Antibody Fv substitutions against ribosomal protein L7A

The target was large subunit ribosomal protein L7A from Bacillota.

Target sequence: MELEKYKKLNRLIIGKKQTERSLQKNEVECIYIAKDADEDVVVDIIRVGNEKNIEIIYVENMKKLGEICNIDVNAAVAAVIK

Starting Fv: VH: QVHLVQSGAEVKKPGASVKVSCKASGYTFTLYTMHWVRQAPGQRLEWMGWIRSVPLFVRYSQKFQDRVTITRDTSASTAYMELSSLRSEDTAVYYCALHDLSSLRPGAIIWGQGTMVTVSS VL: DIVMTQSPDSLAVSLGERATINCKSSQNLFNSYRGKNKLAWYQQKPGQPPKLLFYWASTRASGVPDRFSGSGSGTDFTLTISSLQAEDVAVYYCHQSFSQTHTFGGGTKVEIK

The predicted pose of the binder on its target:
């Protein structure tokens, strides 16, 4: 439930599209990516995150990322916004 | 420009293991996937697995998952494929192929020259 | 694993005539995150590694002649050579990367009639 505190603060976003939108707005503090995520979901986010010098934290798998976000589903990517 | 150079041909006995190397030179790619593909004489291409550079992660074909290990040495820009418990049907050319994920196009793929592995008694 | 079925297994075509190769997948290959079908075509000549012709079903790889075209979506895909040349004699493979566990089709050998 590591990221639940950000969820309660409305600072946690989950998913490719939402994360990409926040990246374009320069609102992202850090990114969480599951190691087993589909490359088509995550590769563009990794590239942009690196270009903008945003910290990327890798989580063992999508099940674990879903658990630390305190949601009932697997997650490939999540981001903490400023 | 990236070149993939594979280790030389090998002759093995049934039950042995083989470890084929694939060295990338000419580039420092930060995002890539290295694939291993084999082809027995006169047969179709068979995908064996891949290793992703960042994050480090490996995926195997169901057919090979109990016998194949794919690893890398980042300091040497080299990937390895080890196949254990060799049988005569493992006689094949083994290819590595690098997919550069840092370009926005999956068409950026480079193949090694192939390594012939012969399994005979 | 996703099964990739190519037809025909072999094809003999006169120089300058059209060659058509079909590939069918056991699952839909459309990736909604990328917005593309995760299907590629490879050409392999004897003693050589495979050469990429198309990715995303219909996107031409660098250096591939205009006479080649890739089409289709979902589960049904086609590689067409509009006017066969002598250098097009090869085995052609479709390949899916929709799943993290990739598979190739069985290949189609193209020969000059």
């Amino acid at each position: 439930m590591e990221l639940e505190k950000y969820k309660k603060l409305n600072r946690l976003i989950i998913g490719k599209k939402q994360t990409e939108r926040s990246l374009q707005k320069n609102e992202v503090e850090c990114i969480y990516i599951a190691k087993d995520a589909d490359e088509d979901v995550v590769v563009d986010i990794i590239r942009v995150g690196n270009e903008k010098n945003i910290e990327i934290i890798y989580v063992e798998n999508m099940k674990k990322l879903g658990e630390i976000c305190n949601i009932d589903v697997n997650a490939a990517v999540a981001a903490v916004i400023k | 420009q990236v070149h993939l150079v594979q280790s030389g041909a090998e002759v093995k006995k049934p039950g042995a293991s083989v470890k084929v190397s694939c060295k990338a030179s000419g580039y420092t790619f930060t995002l890539y996937t290295m694939h291993w593909v084999r082809q027995a004489p006169g047969q179709r291409l068979e995908w064996m697995g891949w290793i992703r550079s960042v994050p480090l992660f490996v995926r195997y074909s169901q057919k090979f998952q109990d016998r194949v290990t794919i690893t890398r040495d980042t300091s040497a820009s080299t990937a390895y494929m080890e196949l254990s418990s060799l049988r005569s049907e493992d006689t094949a050319v083994y290819y590595c192929a690098l997919h550069d994920l840092s370009s926005l196009r999956p068409g950026a793929i480079i193949w090694g020259q192939g390594t012939m592995v012969t399994v005979s008694s | 694993d996703i099964v990739m079925t190519q037809s025909p297994d072999s094809l003999a075509v006169s120089l300058g005539e059209r060659a058509t190769i079909n590939c069918k997948s056991s699952q839909n290959l459309f990736n909604s995150y990328r917005g593309k079908n995760k299907l590629a075509w490879y050409q392999q000549k004897p003693g050589q590694p495979p050469k990429l012709l198309f990715y995303w079903a219909s996107t031409r790889a660098s250096g591939v002649p205009d006479r080649f075209s890739g089409s289709g979506s979902g589960t049904d895909f086609t590689l067409t050579i509009s006017s066969l040349q002598a250098e097009d004699v090869a085995v052609y493979y479709c390949h899916q990367s929709f799943s993290q566990t990739h598979t190739f089709g069985g290949g189609t050998k193209v020969e000059i009639k």

All structures and binding outcomes were predicted by computation, and none was measured experimentally.

1. H:His99Lys changed a CDR-H3 residue that only grazed target Glu39 (H: and L: mark the binder's heavy and light chains, target residues have no prefix, and each chain is numbered sequentially). Predicted binding improved, and the variant became the running best. The lysine formed a salt bridge with Glu39, probably because it reaches farther than histidine and is more reliably charged.

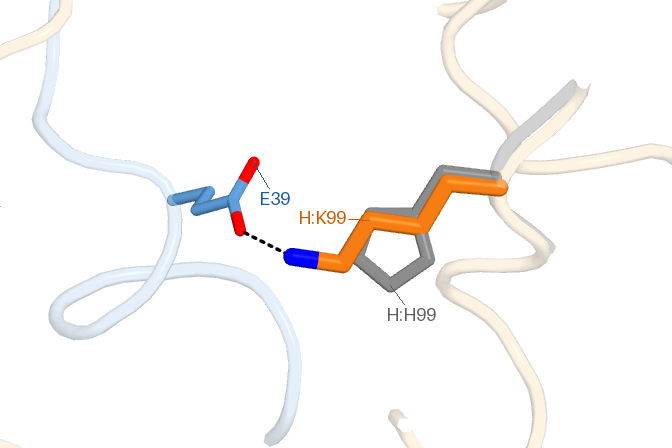
H:His99Lys beside Glu39, with the old side chain gray, the new one orange and the target blue. Each close-up shows one of several predicted models, with close polar atoms joined by dashes; only those that persist from model to model count as bonds in the text.

2. H:Pro55Asn replaced a CDR-H2 proline that rested against Lys35 and Tyr58. The variant scored above the running best and was carried forward. Asparagine lay against the same residues, so these contacts did not explain the gain; release from the proline ring may have let the loop settle more comfortably.

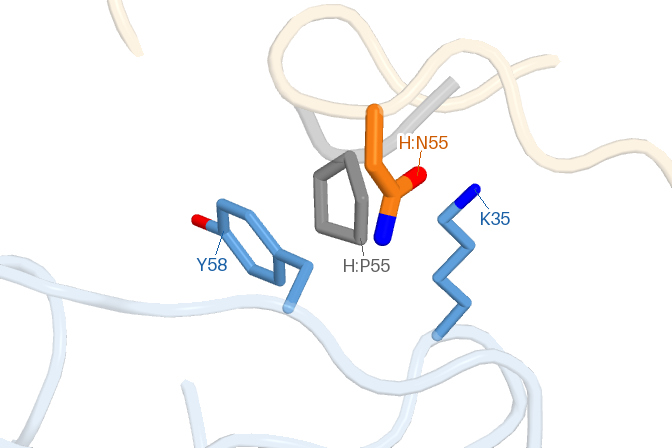
H:Pro55Asn with target Lys35 and Tyr58.

3. L:Arg34Gln altered a CDR-L1 arginine that lay against Asp40 and formed salt bridges with Asp40 and Asp44. Predicted binding was greatly reduced, and the arginine stayed. The variant could not be placed reliably on the target. Neutral glutamine presumably could not replace a positive charge between two acidic side chains one helical turn apart.

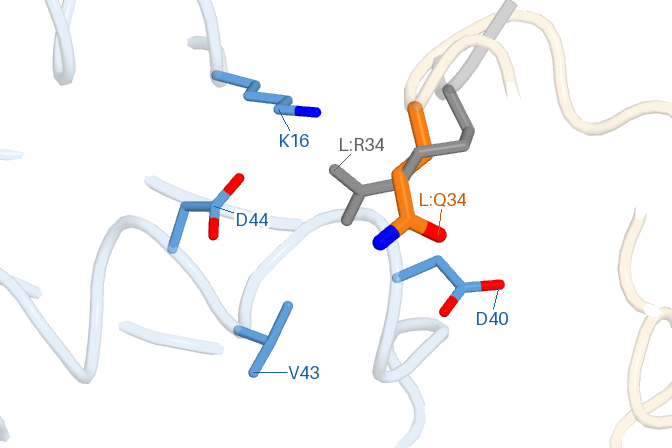
L:Arg34Gln with target Lys16, Asp40, Val43 and Asp44.

4. H:Leu31Asp + L:Arg34Gly changed the CDR-H1 leucine touching Val43 and Ile46, along with the arginine paired with Asp40 and Asp44. This variant scored far below the running best and was dropped. No dependable binding geometry emerged. Putting a charge against a hydrophobic patch and removing the salt bridges were both plausible causes, but their shares could not be separated.

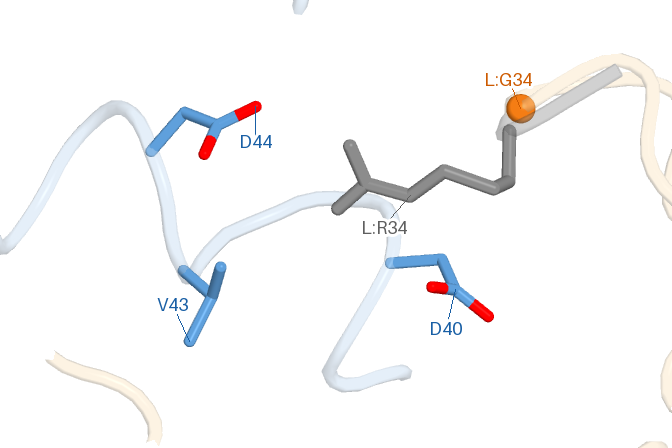
L:Arg34Gly, overlaid on the earlier design's pose, near target Asp40, Val43 and Asp44.

5. L:Tyr33Glu replaced a CDR-L1 tyrosine lying against Lys16, Asp40 and Val41. Predicted binding improved, and the substitution was kept. Glutamate still touched Asp40 and Val41, and made both a backbone hydrogen bond and a salt bridge with Lys16. The charge pair was not necessarily the cause, since shedding the bulky ring may itself have eased the fit.

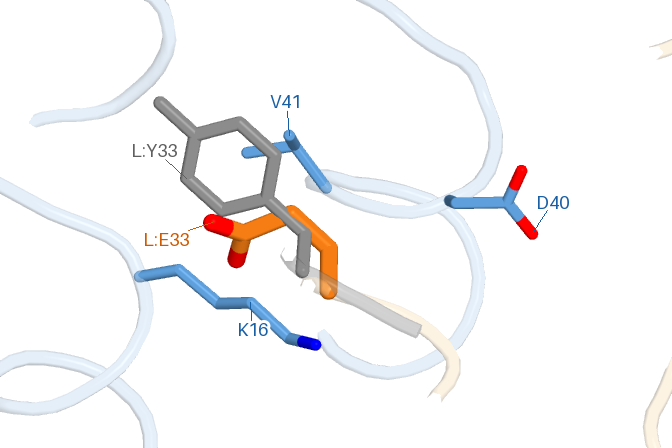
L:Tyr33Glu among target Lys16, Asp40 and Val41.

6. H:Leu104Pro changed a CDR-H3 residue with no consistent hold on the target. The variant scored above the running best and replaced it. Proline settled against Arg47, the backbones of H:Leu101 and H:Ser103 gained hydrogen bonds to that arginine, and H:Leu101 met Glu39. The hydrogen bond from H:Asn55 to the Lys35 backbone and the salt bridge from L:Lys38 to Glu39 were lost. Proline restricts backbone motion and may have held the loop in a shape suited to Arg47.

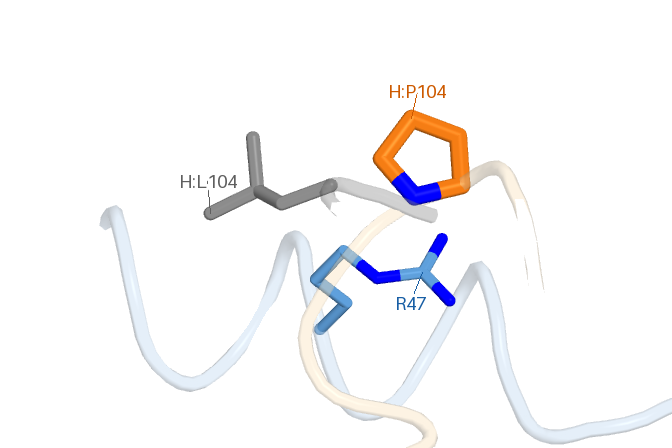
H:Leu104Pro beside target Arg47, with the old binder overlaid on the new pose.

7. L:Arg34His + L:Lys38Asn replaced two CDR-L1 residues that formed salt bridges with Asp40, the arginine also reaching Asp44. Predicted binding was sharply reduced, and neither change was kept. Histidine still leaned on Asp40 and asparagine only brushed it, with no salt bridge from either. H:Pro104 also lost its packing against Arg47, as did L:Glu33 against Asp40. Removing positive charge opposite the acidic helix was the likely cost.

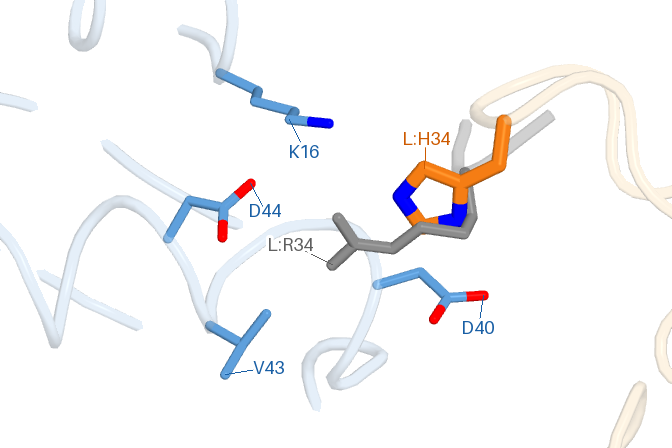
L:Arg34His with target Lys16, Asp40, Val43 and Asp44.

8. L:Glu33Ala shortened the glutamate that paired with Lys16 and touched Asp40 and Val41. Predicted binding was essentially unchanged, and the running best retained glutamate. Alanine touched Asp40 and Val41 and hydrogen-bonded to Lys16 through its backbone, while L:Arg34 now sat near the like charge of Lys16. The salt bridge thus appeared dispensable, suggesting that the earlier gain here came mainly from removing tyrosine.

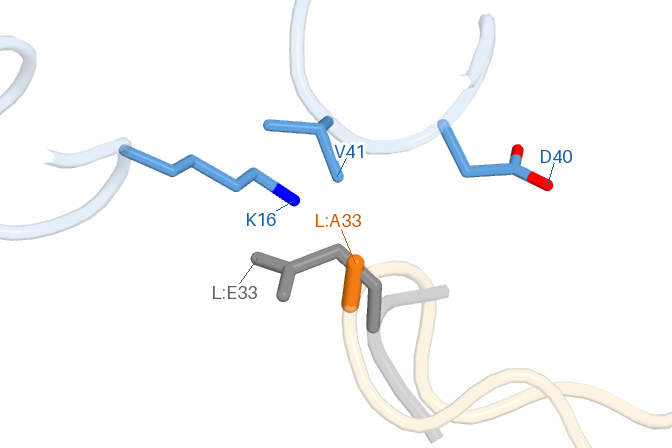
L:Glu33Ala among target Lys16, Asp40 and Val41.

9. H:Leu31Ile + H:Ser102Leu changed the leucine against Ile46 and a CDR-H3 serine whose backbone hydrogen-bonded to Arg47. The pair scored far below the running best and was discarded. Isoleucine still touched Ile46 and the new leucine lay against Arg47, but Arg47 lost its backbone hydrogen bonds with heavy-chain positions 101 to 103 and its contact with H:Pro104. Added bulk may have distorted CDR-H3, although neither substitution was tested alone.

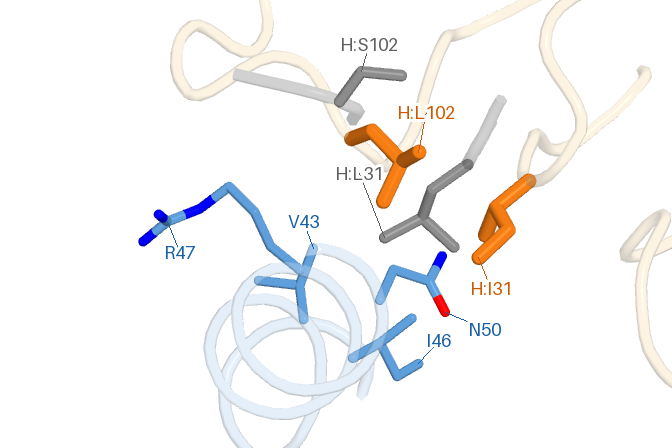
H:Leu31Ile + H:Ser102Leu with target Val43, Ile46, Arg47 and Asn50.

10. H:Leu31Gly removed the CDR-H1 side chain resting on Ile46. Predicted binding was greatly reduced, so leucine remained. Glycine made no lasting contact, and Arg47 lost its interactions with H:Leu101, H:Ser103 and H:Pro104. The leucine probably both covered a hydrophobic patch and helped seat the neighboring CDR-H3.

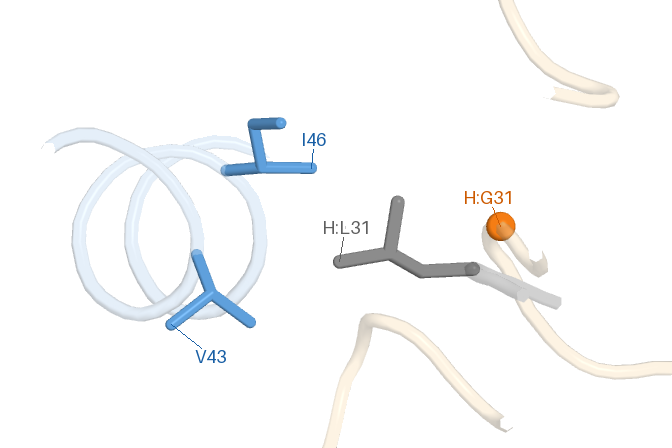
H:Leu31Gly opposite target Val43 and Ile46.

11. L:Arg34Gln was tried again on the updated running best, where the arginine still bridged Asp40 and Asp44. It scored far below that design and was set aside. Once more there was no trustworthy pose, suggesting that the intervening gains had not relieved the dependence on this arginine.

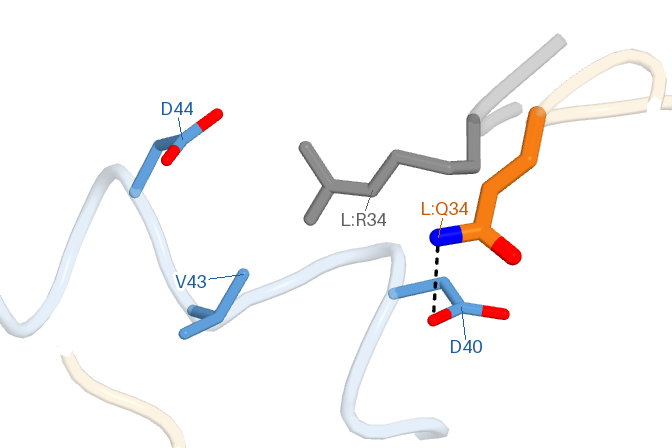
L:Arg34Gln near target Asp40, Val43 and Asp44.

12. H:Phe57Lys + L:Gln100Tyr replaced a CDR-H2 ring lying on Lys35 and Asp36 and a CDR-L3 glutamine hydrogen-bonded to the Asp36 backbone. Predicted binding was strongly reduced, and the variant was dropped. Its placement was too uncertain to assign contacts. Lysine might have been repelled by Lys35, or tyrosine might have crowded the target loop, but neither effect was isolated.

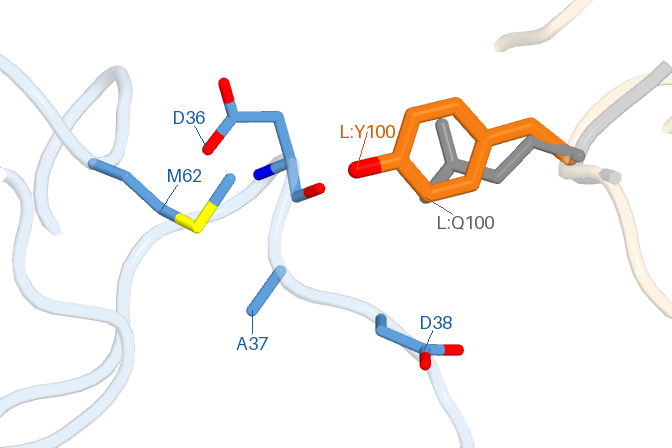
L:Gln100Tyr, overlaid on the earlier design's pose, with target Asp36, Ala37, Asp38 and Met62.

13. H:Ser103Tyr changed a CDR-H3 serine that hydrogen-bonded to Arg47 through its backbone. The variant scored below the running best and was not kept. Tyrosine only skimmed Arg47, and the backbone bond from H:Leu101 to that residue also disappeared. A large ring probably disturbed the loop's close approach.

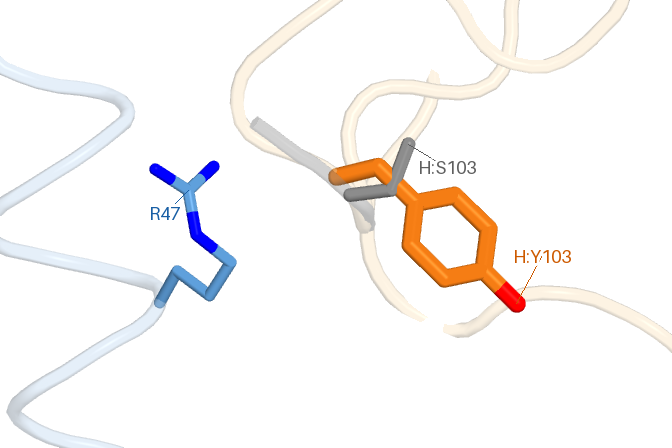
H:Ser103Tyr beside target Arg47.

14. H:Val54Gly removed a CDR-H2 side chain that sat against Tyr58. With predicted binding greatly reduced, valine was retained. Glycine had no stable contact, and H:Asn55 no longer rested on Lys35. Lost hydrophobic packing and a looser loop could both have contributed.

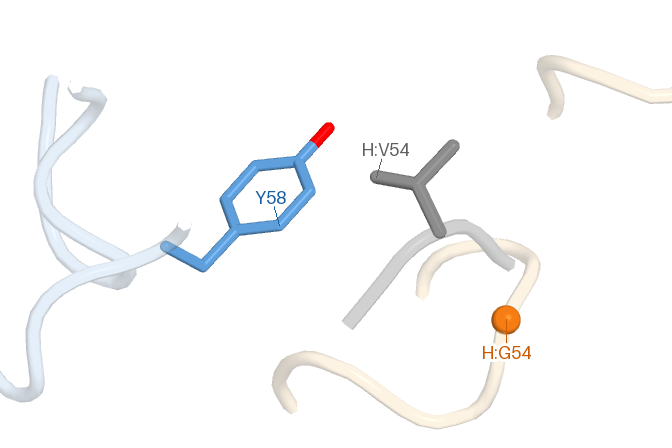
H:Val54Gly beside target Tyr58.

15. H:Ser103Thr + L:Glu33Asp changed the serine whose backbone bonded to Arg47 and the glutamate that paired with Lys16 and touched Asp40 and Val41. The variant scored above the running best, and both substitutions were carried forward. Threonine preserved the backbone bond. Aspartate kept the packing and made a backbone hydrogen bond to Lys16 in place of the salt bridge, while sitting near the like charge of Asp38. These contacts did not explain the gain, and neither change could be credited alone.

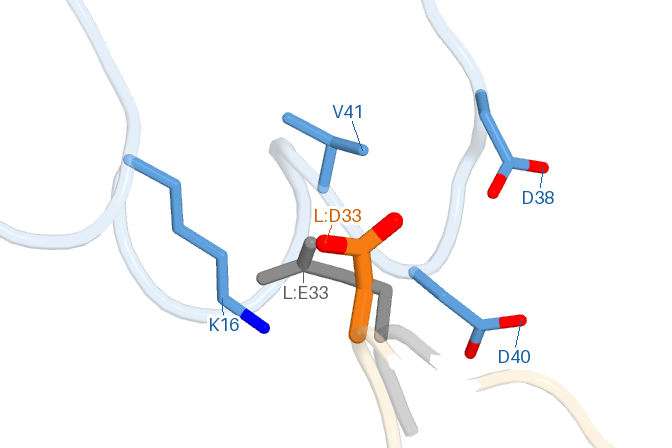
L:Glu33Asp with target Lys16, Asp38, Asp40 and Val41.

16. H:Val54Gly + H:Leu101Ile altered the valine on Tyr58 and a CDR-H3 leucine that touched Glu39 and Val43 and bonded to Arg47 through its backbone. Predicted binding was sharply reduced, and the pair was discarded. Glycine lost hold of Tyr58, and isoleucine scarcely reached Glu39 and Val43. H:Asn55 also left Tyr58, while Arg47 lost its packing with H:Leu31 and its bond to H:Ser102. Because H:Val54Gly had been costly alone, the effect of isoleucine's different branching remained uncertain.

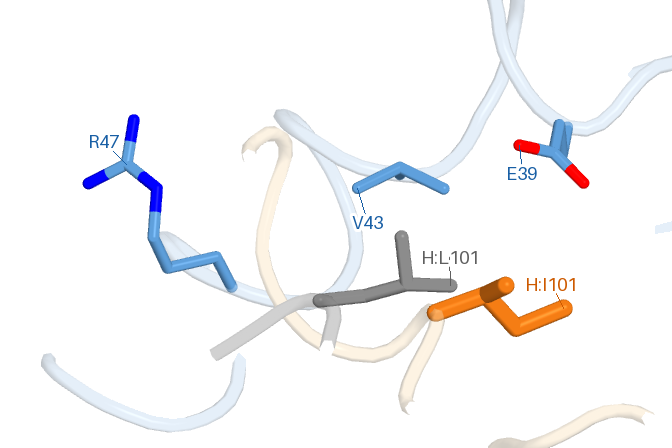
H:Leu101Ile with target Glu39, Val43 and Arg47.

17. L:Arg34Leu replaced the arginine bridging Asp40 and Asp44. The variant scored far below the running best and was rejected. Leucine touched Asp40 but could form no salt bridge. H:Thr33 gained a hydrogen bond to Glu39, and H:Lys99 gained packing there and a salt bridge with Asp40, but H:Leu31 left Val43, and H:Leu101 and H:Ser102 lost their bonds to Arg47. Packing alone apparently could not stand in for arginine's charge and reach.

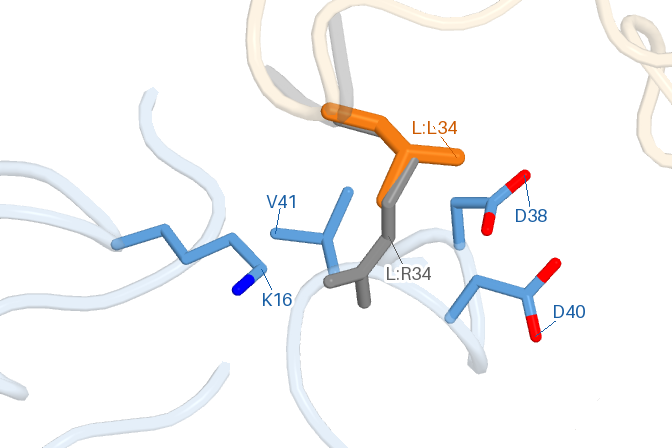
L:Arg34Leu with target Lys16, Asp38, Asp40 and Val41, the old binder overlaid on the new pose.

18. H:Arg52Asn + H:Pro104Phe changed the CDR-H2 arginine hydrogen-bonded to the backbones of Lys35 and Ala37, and the proline against Arg47. Predicted binding was greatly reduced, and the running best stood. No reliable complex was obtained. Asparagine may have been too short to reach the target loop, and phenylalanine may have reshaped CDR-H3, but the two effects were not separated.

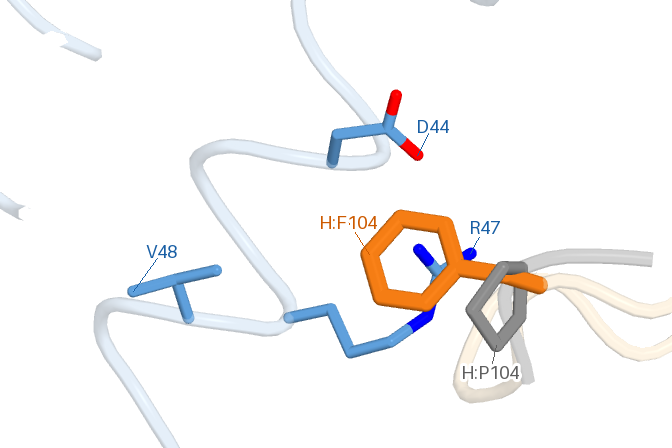
H:Pro104Phe, overlaid on the earlier design's pose, near target Asp44, Arg47 and Val48.

The best design overall was variant 15, carrying H:Pro55Asn + H:His99Lys + H:Ser103Thr + H:Leu104Pro + L:Tyr33Asp. It scored far above the starting Fv, and its interface was predicted with confidence.

Final Fv: VH: QVHLVQSGAEVKKPGASVKVSCKASGYTFTLYTMHWVRQAPGQRLEWMGWIRSVNLFVRYSQKFQDRVTITRDTSASTAYMELSSLRSEDTAVYYCALKDLSTPRPGAIIWGQGTMVTVSS VL: DIVMTQSPDSLAVSLGERATINCKSSQNLFNSDRGKNKLAWYQQKPGQPPKLLFYWASTRASGVPDRFSGSGSGTDFTLTISSLQAEDVAVYYCHQSFSQTHTFGGGTKVEIK

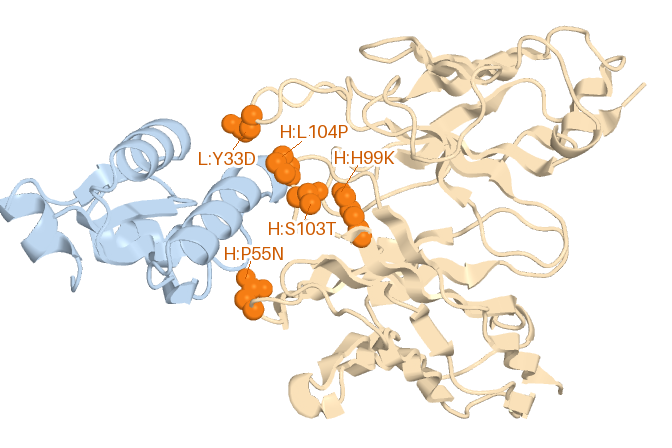
The final complex, with the target pale blue, the binder pale orange and side chains that differ from the start as orange spheres.

The predictions favored positive charge facing the target's acidic helix: H:Lys99 at Glu39, L:Lys38 at Asp40 and, most clearly, L:Arg34 across Asp40 and Asp44. They also favored hydrophobic side chains at H:Leu31, against Val43 and Ile46, and at H:Val54, against Tyr58, with asparagine preferred to proline next to that valine. Arg47 was best met by the backbone of H:Leu101, H:Ser102 and H:Thr103, with H:Pro104 alongside. H:Arg52, H:Phe57 and L:Gln100 held the target loop from Lys35 to Ala37 through hydrogen bonds and aromatic packing, although none was tested alone. Light-chain position 33 did better with a side chain smaller than tyrosine and did not appear to need a charge. The predictions argued against neutralizing L:Arg34, trimming the hydrophobic contacts to glycine, or adding bulk where CDR-H3 wraps around Arg47.